The target is large ribosomal subunit protein bL21 from Clostridium perfringens: MYAVLTTGGKQYRVQEGDVLFVEKLNAEVDSTVELTEVLAVAKDGEIKVGAPVVEGAKVVAKVLAQGKAKKVVVFKYKRKKDYRRKNGHRQPYTKIVIEKIEA

The starting binder is a 123-residue nanobody (VHH): EVKLVESGGGLVQPGGSLRLSCAASGGSFRYAWMGWYRQTPGKQRDLVADIFLTGKINYGDSVKGRFTISRDNTKNTVYLQMNSLKPEDTAVYYCARRDRIVSPDYAEDYFYWGQGTQVTVSS

Folding the sequences together gives this model.
Amino acid sequence: MYAVLTTGGKQYRVQEGDVLFVEKLNAEVDSTVELTEVLAVAKDGEIKVGAPVVEGAKVVAKVLAQGKAKKVVVFKYKRKKDYRRKNGHRQPYTKIVIEKIEA
Amino acid sequence: EVKLVESGGGLVQPGGSLRLSCAASGGSFRYAWMGWYRQTPGKQRDLVADIFLTGKINYGDSVKGRFTISRDNTKNTVYLQMNSLKPEDTAVYYCARRDRIVSPDYAEDYFYWGQGTQVTVSS
Repeated sequence: MYAVLTTGGKQYRVQEGDVLFVEKLNAEVDSTVELTEVLAVAKDGEIKVGAPVVEGAKVVAKVLAQGKAKKVVVFKYKRKKDYRRKNGHRQPYTKIVIEKIEA
Repeated sequence: EVKLVESGGGLVQPGGSLRLSCAASGGSFRYAWMGWYRQTPGKQRDLVADIFLTGKINYGDSVKGRFTISRDNTKNTVYLQMNSLKPEDTAVYYCARRDRIVSPDYAEDYFYWGQGTQVTVSS
């Protein structure tokens, strides 16, 4: 089972247990958030596609941290880790874990 | 820092049972996939079983029906009950934490490993 959700102008294909670093959400650490902009849900070989969102679908996530980072995901693509640091604005992010996909 | 400590390995006869334990410390245990992997010399580590907070469980095909994974979140501990052991189950068993990190462009698993515990199944 997976869902395609949108938050912060970006799309994510998620399953339960996935960790995401998304654009800042206004929520406290350890709180639960509901992400309702769900574009599709796939379950048991069937796909529900929204027009534009799947009505009644939501993704429940737990907020693990609030912070600022300089593109942490770009670092994970590079095995040879001689990353040249470029000083710039750190992007606010919210670290979440997907607890449940409700469709 | 995440630390994982395995225990419960040893020598056992075919058909016997062992229970492995993995104590986790130094980080949040609750929202991670926890599991057991095993390795024989010269081969890659293979999934034995993993378990998520919601109770979702995966087993390797060769152990399904014989091994049972469970977790105790209050003790930050994961267990592997191994029944009907066969010589083919002889390996070093590693406790692992798996964090799956998802971005719009990719997904990647990051693993934390314990030191391993030897399980030997022999007459």

The site centers on target residues K10 to F21, two strands joined by a short loop at Q15 and E16. Binder CDR3 lies along this stretch, with R100 and V102 forming backbone hydrogen bonds to target V19. Binder Y31, in CDR1, rests on target K62, L64, V97 and E99. Numbering is sequential along each chain and follows no antibody scheme.

None of these nanobodies has been made or assayed; both structures and binding effects are computed. Each round modifies the current lead, initially the starting binder.

## Round 1

When you mutate Y to E at position 31, V to E at 102 and E to W at 108, predicted affinity falls sharply. In the lead, Y31 hydrogen-bonds to target E99, V102 sits against target D18 and L20, and E108 has no steady partner. The variant cannot be placed reliably. Both new glutamates would face acidic residues, so repulsion is plausible, though no mutation is isolated.

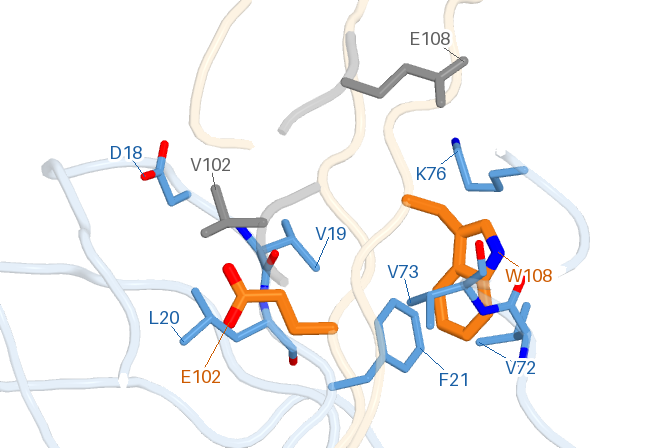
V to E at 102 and E to W at 108, overlaid on the lead's pose, with old side chains gray, new ones orange and target residues including D18, L20 and K76 blue. Dashes in these pictures mark polar contacts in a single prediction; only those that persist from model to model count as bonds in the text.

## Round 2

P to Y at position 104 is a predicted loss for binding. The proline nestles against target K10 and Y12, whereas the tyrosine variant has no dependable binding mode. The loop may need proline's compact shape or its backbone restraint.

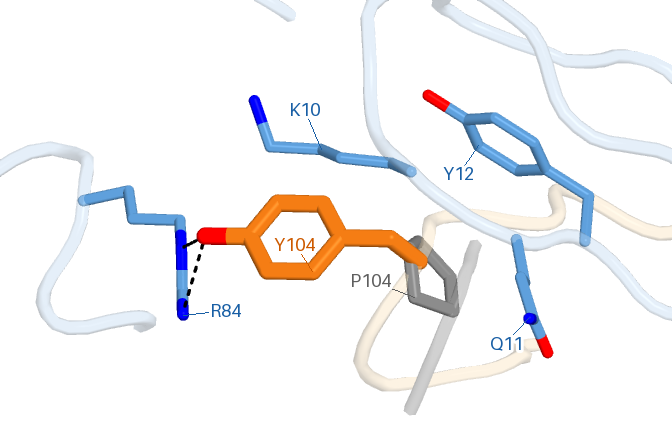
P to Y at 104, beside target K10, Q11, Y12 and R84.

## Round 3

It seems that P to G at position 104 with E to V at 108 is strongly unfavorable to modelled binding. No convincing complex emerges. Glycine removes the ring that meets target K10 and Y12 and probably loosens the loop, although position 108 could matter indirectly.

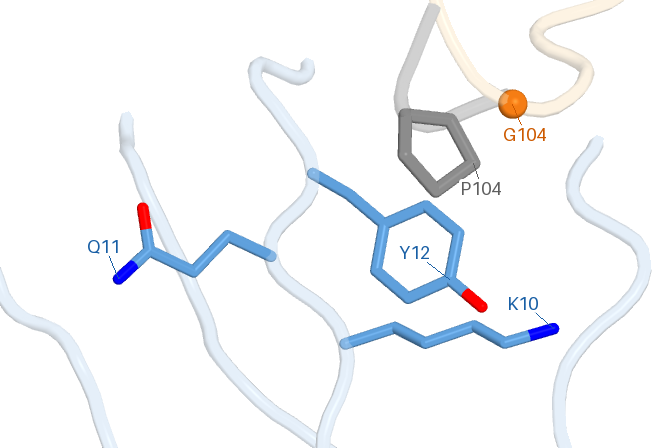
P to G at 104, beside target K10, Q11 and Y12.

## Round 4

R to H at position 100 is predicted to be roughly neutral for binding, and the current lead stays. Arginine's packing and salt bridge with target D18 disappear and the binder shifts, but the backbone bond to target V19 survives. The salt bridge thus appears dispensable, at least with histidine here.

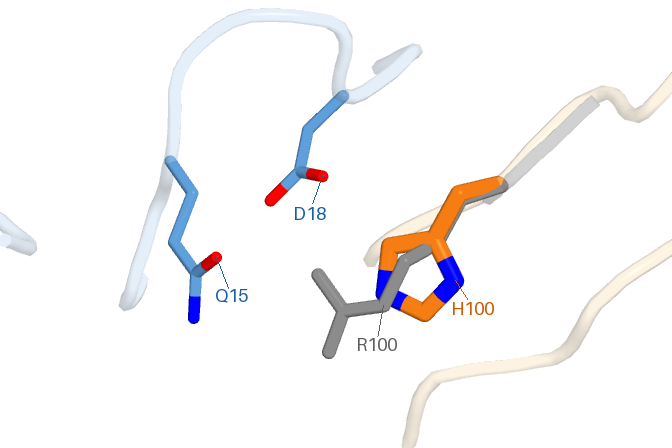
R to H at 100, near target Q15 and D18.

## Round 5

When you mutate R to A at position 100 and I to A at 101, expected affinity drops steeply. The trimmed side chains contact target D18 and F21, respectively, in the lead, and without them the binder's placement is uncertain. Losing both may leave the backbone pairing poorly supported.

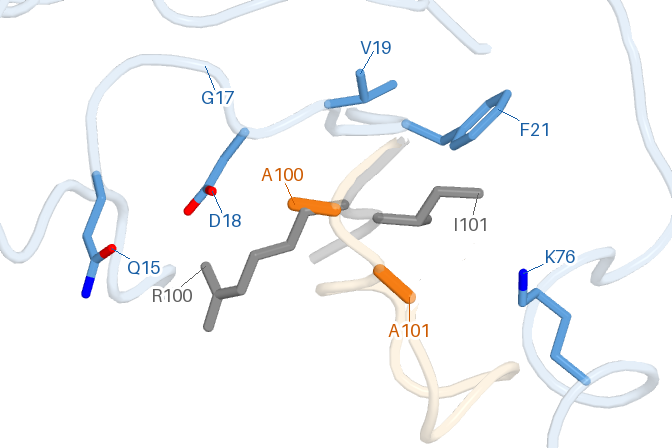
R to A at 100 and I to A at 101, overlaid on the lead's pose near target D18, V19 and F21.

## Round 6

D to E at position 99 with Y to R at 112 is a predicted gain for binding, and both mutations carry forward. Binder D99 has no steady contact, but E99 lies against target V19 and forms a salt bridge with target K95. Position 112 engages the target in neither form. Glutamate's extra reach is a plausible explanation, though the pair is never separated.

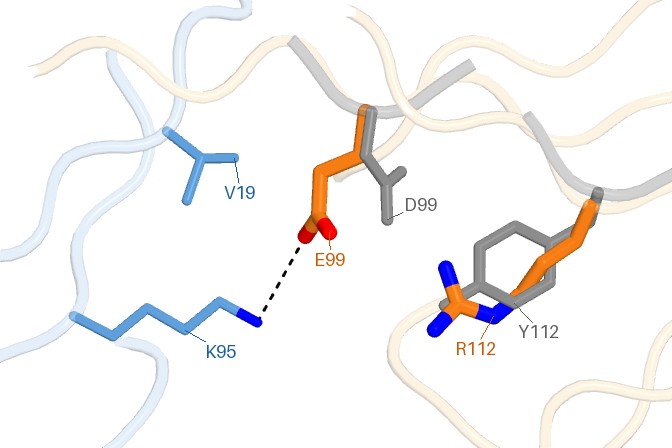
D to E at 99 and Y to R at 112, with target V19 and K95.

## Round 7

It seems that Y to W at position 31 with V to Y at 102 is very unfavorable to predicted binding. In the lead, Y31 covers target K62, L64 and V97, while V102 fits against target D18 and L20. The variant has no reliable pose, and either larger side chain could be crowding its spot.

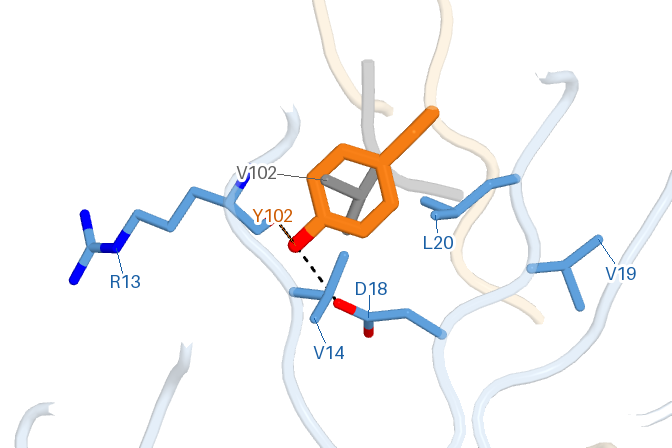
V to Y at 102, among target V14, D18, V19 and L20.

## Round 8

V to F at position 102 is expected to be highly detrimental to binding relative to the current lead. Valine's contacts with target D18, V19 and L20 give way to an undefined binding mode. Phenylalanine is also hydrophobic, so the likely problem is bulk where the two backbones meet.

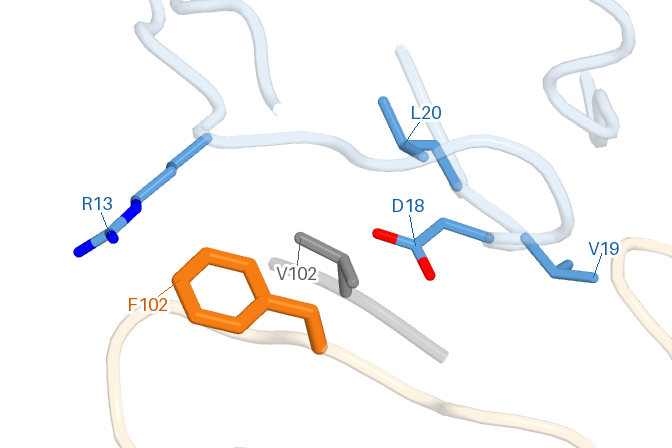
V to F at 102, overlaid on the lead's pose near target D18, V19 and L20.

## Round 9

When you mutate W to M at position 33, R to I at 100 and P to Y at 104, computed affinity falls a long way. Binder W33 only grazes target E16 and G17, while R100 engages target D18 and P104 meets target K10 and Y12. No trustworthy complex remains. The tyrosine is already unfavorable alone, and the other mutations' shares are unknown.

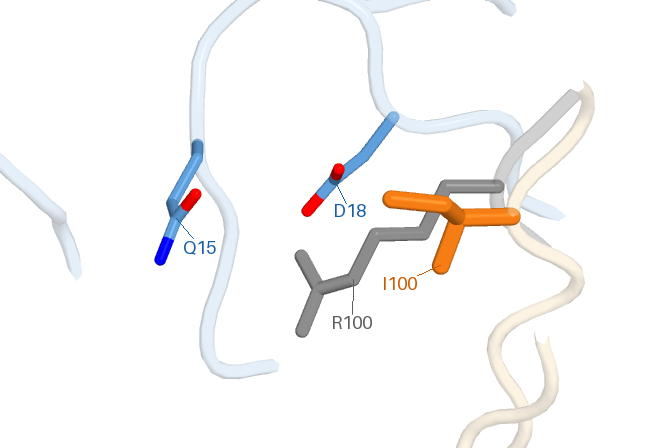
R to I at 100, overlaid on the lead's pose near target Q15 and D18.

## Round 10

R to V at position 100 is a large predicted loss for binding. The variant lacks a settled pose and cannot form the salt bridge to target D18. Histidine gives up that bridge harmlessly, however, so perhaps a short, branched, nonpolar side chain suits this polar spot poorly.

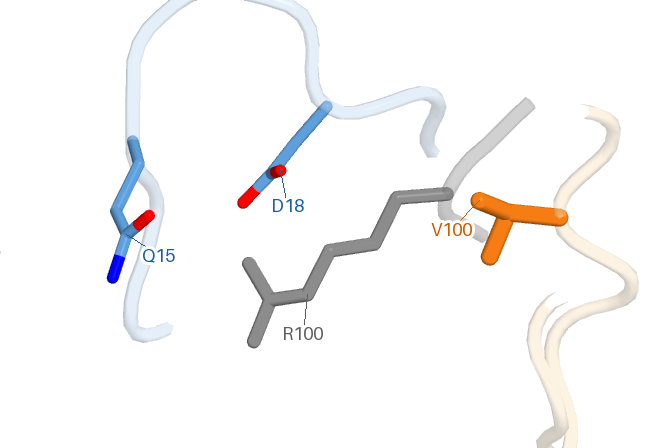
R to V at 100, overlaid on the lead's pose near target Q15 and D18.

## Round 11

It seems that K to N at position 56 is favorable to modelled binding, and it joins the current lead. This CDR2 residue trades a salt bridge with target E16 for a hydrogen bond, and binder F52 gains contact with the same glutamate. The shorter, neutral side chain may let CDR2 settle closer to the target loop.

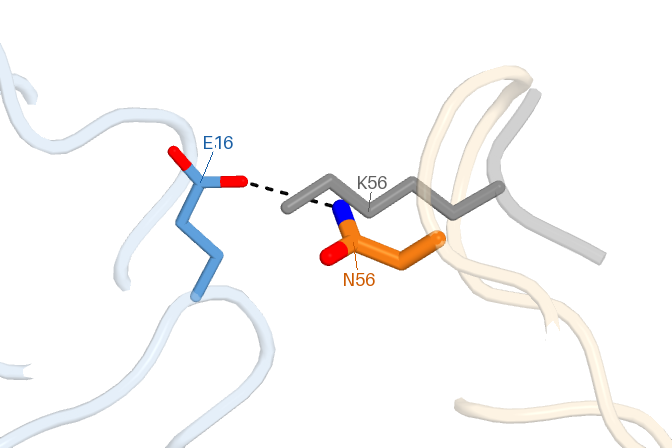
K to N at 56, beside target E16.

## Round 12

L to K at position 53 is predicted to be about neutral for binding and is not kept. The CDR2 leucine only brushes target E99, whereas lysine forms a salt bridge with it. The cost of desolvating the charges and ordering a flexible side chain may cancel the benefit.

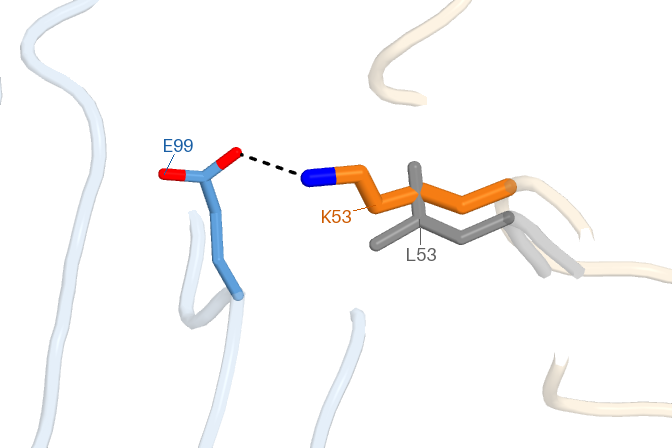
L to K at 53, beside target E99.

## Round 13

When you mutate V to L at position 102, predicted affinity falls sharply. Leucine keeps the backbone bond to target V19 and the contact with L20, but touches V14 instead of D18. Elsewhere, binder W33 gains a hydrogen bond to the backbone of target E16, while binder Y31 loses target L64 and binder E99 loses its bridge to target K95. One extra carbon apparently disturbs the fit across the interface.

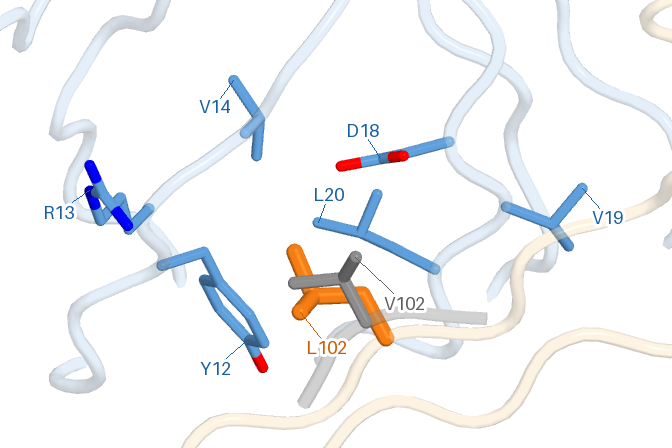
V to L at 102, among target V14, D18, V19 and L20.

## Round 14

Combining W to Y at position 33, F to I at 52 and R to K at 100 is a major loss for computed binding. Lysine preserves arginine's contacts and adds a hydrogen bond to target Q15. Binder F52 spans target E16, G17 and V97, but isoleucine reaches only E16, and binder Y33 loses the glancing contact with G17. Thinner packing around the target loop could be responsible, though the mutations are not separated.

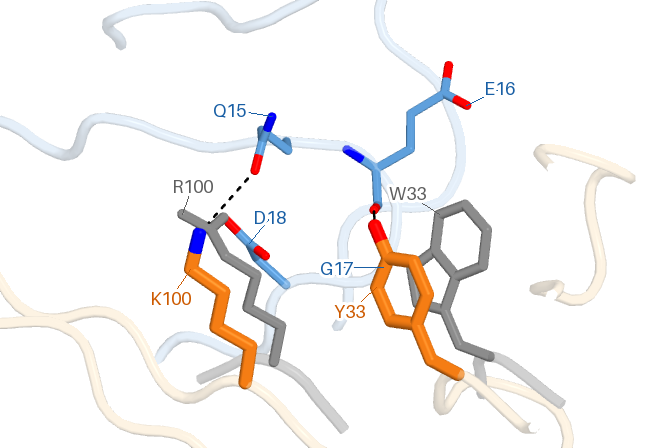
R to K at 100 and W to Y at 33, along target Q15 to D18.

## Round 15

It seems that F to E at position 52 with R to Y at 100 is strongly unfavorable to predicted binding. The binder's position becomes uncertain. Glutamate would replace aromatic packing with a like charge beside target E16, and tyrosine may fit poorly where arginine meets target D18. Either could contribute.

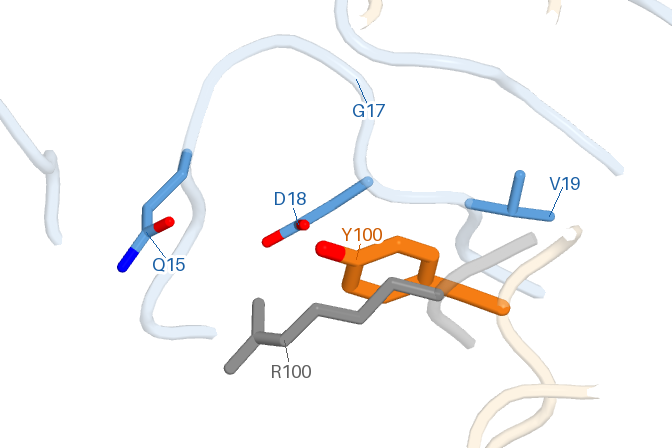
R to Y at 100, overlaid on the lead's pose near target Q15, D18 and V19.

## Round 16

Mutating E to F at position 99, S to Y at 103 and P to Y at 104 is expected to be very detrimental to binding. Binder F99 loses the bridge to target K95 and only skims V19, with which binder I101 also loses contact. Position 103 grazes target Y12 before and after, and binder Y104 keeps target Y12 but loses K10. A new hydrogen bond from binder W33 to the backbone of target E16 apparently cannot compensate.

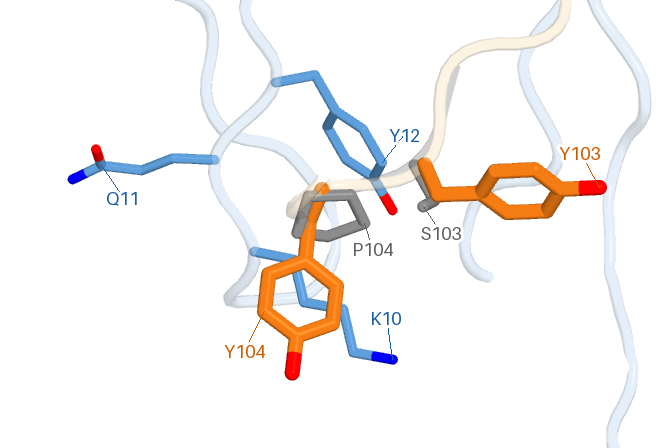
P to Y at 104 and S to Y at 103, near target K10, Q11 and Y12.

## Round 17

When you mutate G to D at position 55, S to Y at 103 and Y to G at 106, predicted affinity rises, and all three are kept. Where serine only brushes target Y12, binder Y103 rests against target F75, and binder V102 gains contact with Y12. Positions 55 and 106 have no steady contact before or after. The aromatic pairing is a tempting explanation, but the other mutations could reshape their loops, and the same tyrosine misses F75 in round 16.

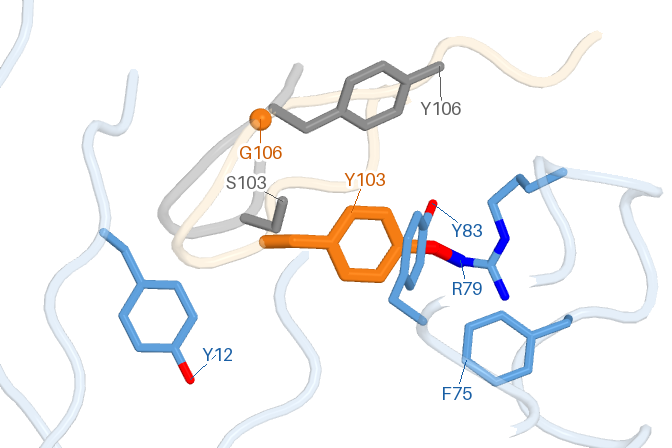
S to Y at 103 and Y to G at 106, with target Y12, F75, R79 and Y83.

## The resulting design

The best design overall carries the mutations from rounds 6, 11 and 17: EVKLVESGGGLVQPGGSLRLSCAASGGSFRYAWMGWYRQTPGKQRDLVADIFLTDNINYGDSVKGRFTISRDNTKNTVYLQMNSLKPEDTAVYYCARRERIVYPDGAEDYFRWGQGTQVTVSS

It is predicted to bind far better than the start, with moderate confidence in the modelled interface.

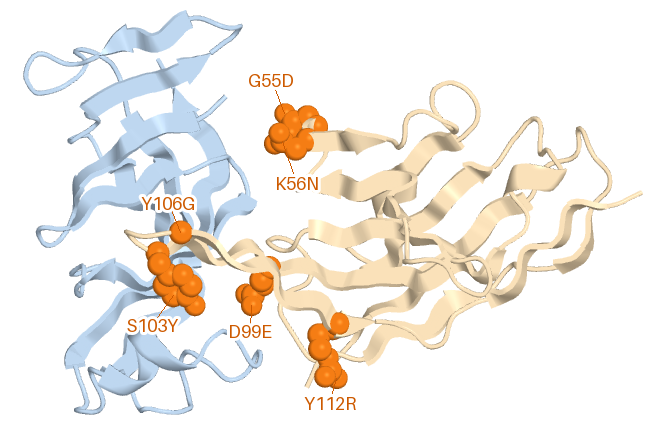
The final complex, with the target pale blue, the binder pale orange and side chains that differ from the start as orange spheres.

## What this target wants

The predictions favor a CDR3 that pairs its backbone with target V19 through positions 100 and 102. Keep the small valine at 102, since even leucine is costly. Position 100 accepts arginine or histidine but fares badly with valine. Around this core, the favored binder has glutamate at 99 reaching target K95, isoleucine at 101 against target V19 and F21, and proline at 104 against target K10 and Y12. Tyrosine at 103 can reach target F75 in a suitable loop context.

Outside CDR3, the predictions favor aromatics at 31, 33 and 52, which together cover target K62, L64, V97, E16 and G17, although these positions are only varied in combinations. Asparagine is preferred to lysine at 56, beside target E16. Avoid extra bulk at 102, replacing the proline at 104, and probably acidic side chains facing target E16 or D18. An added salt bridge does not by itself guarantee better predicted binding.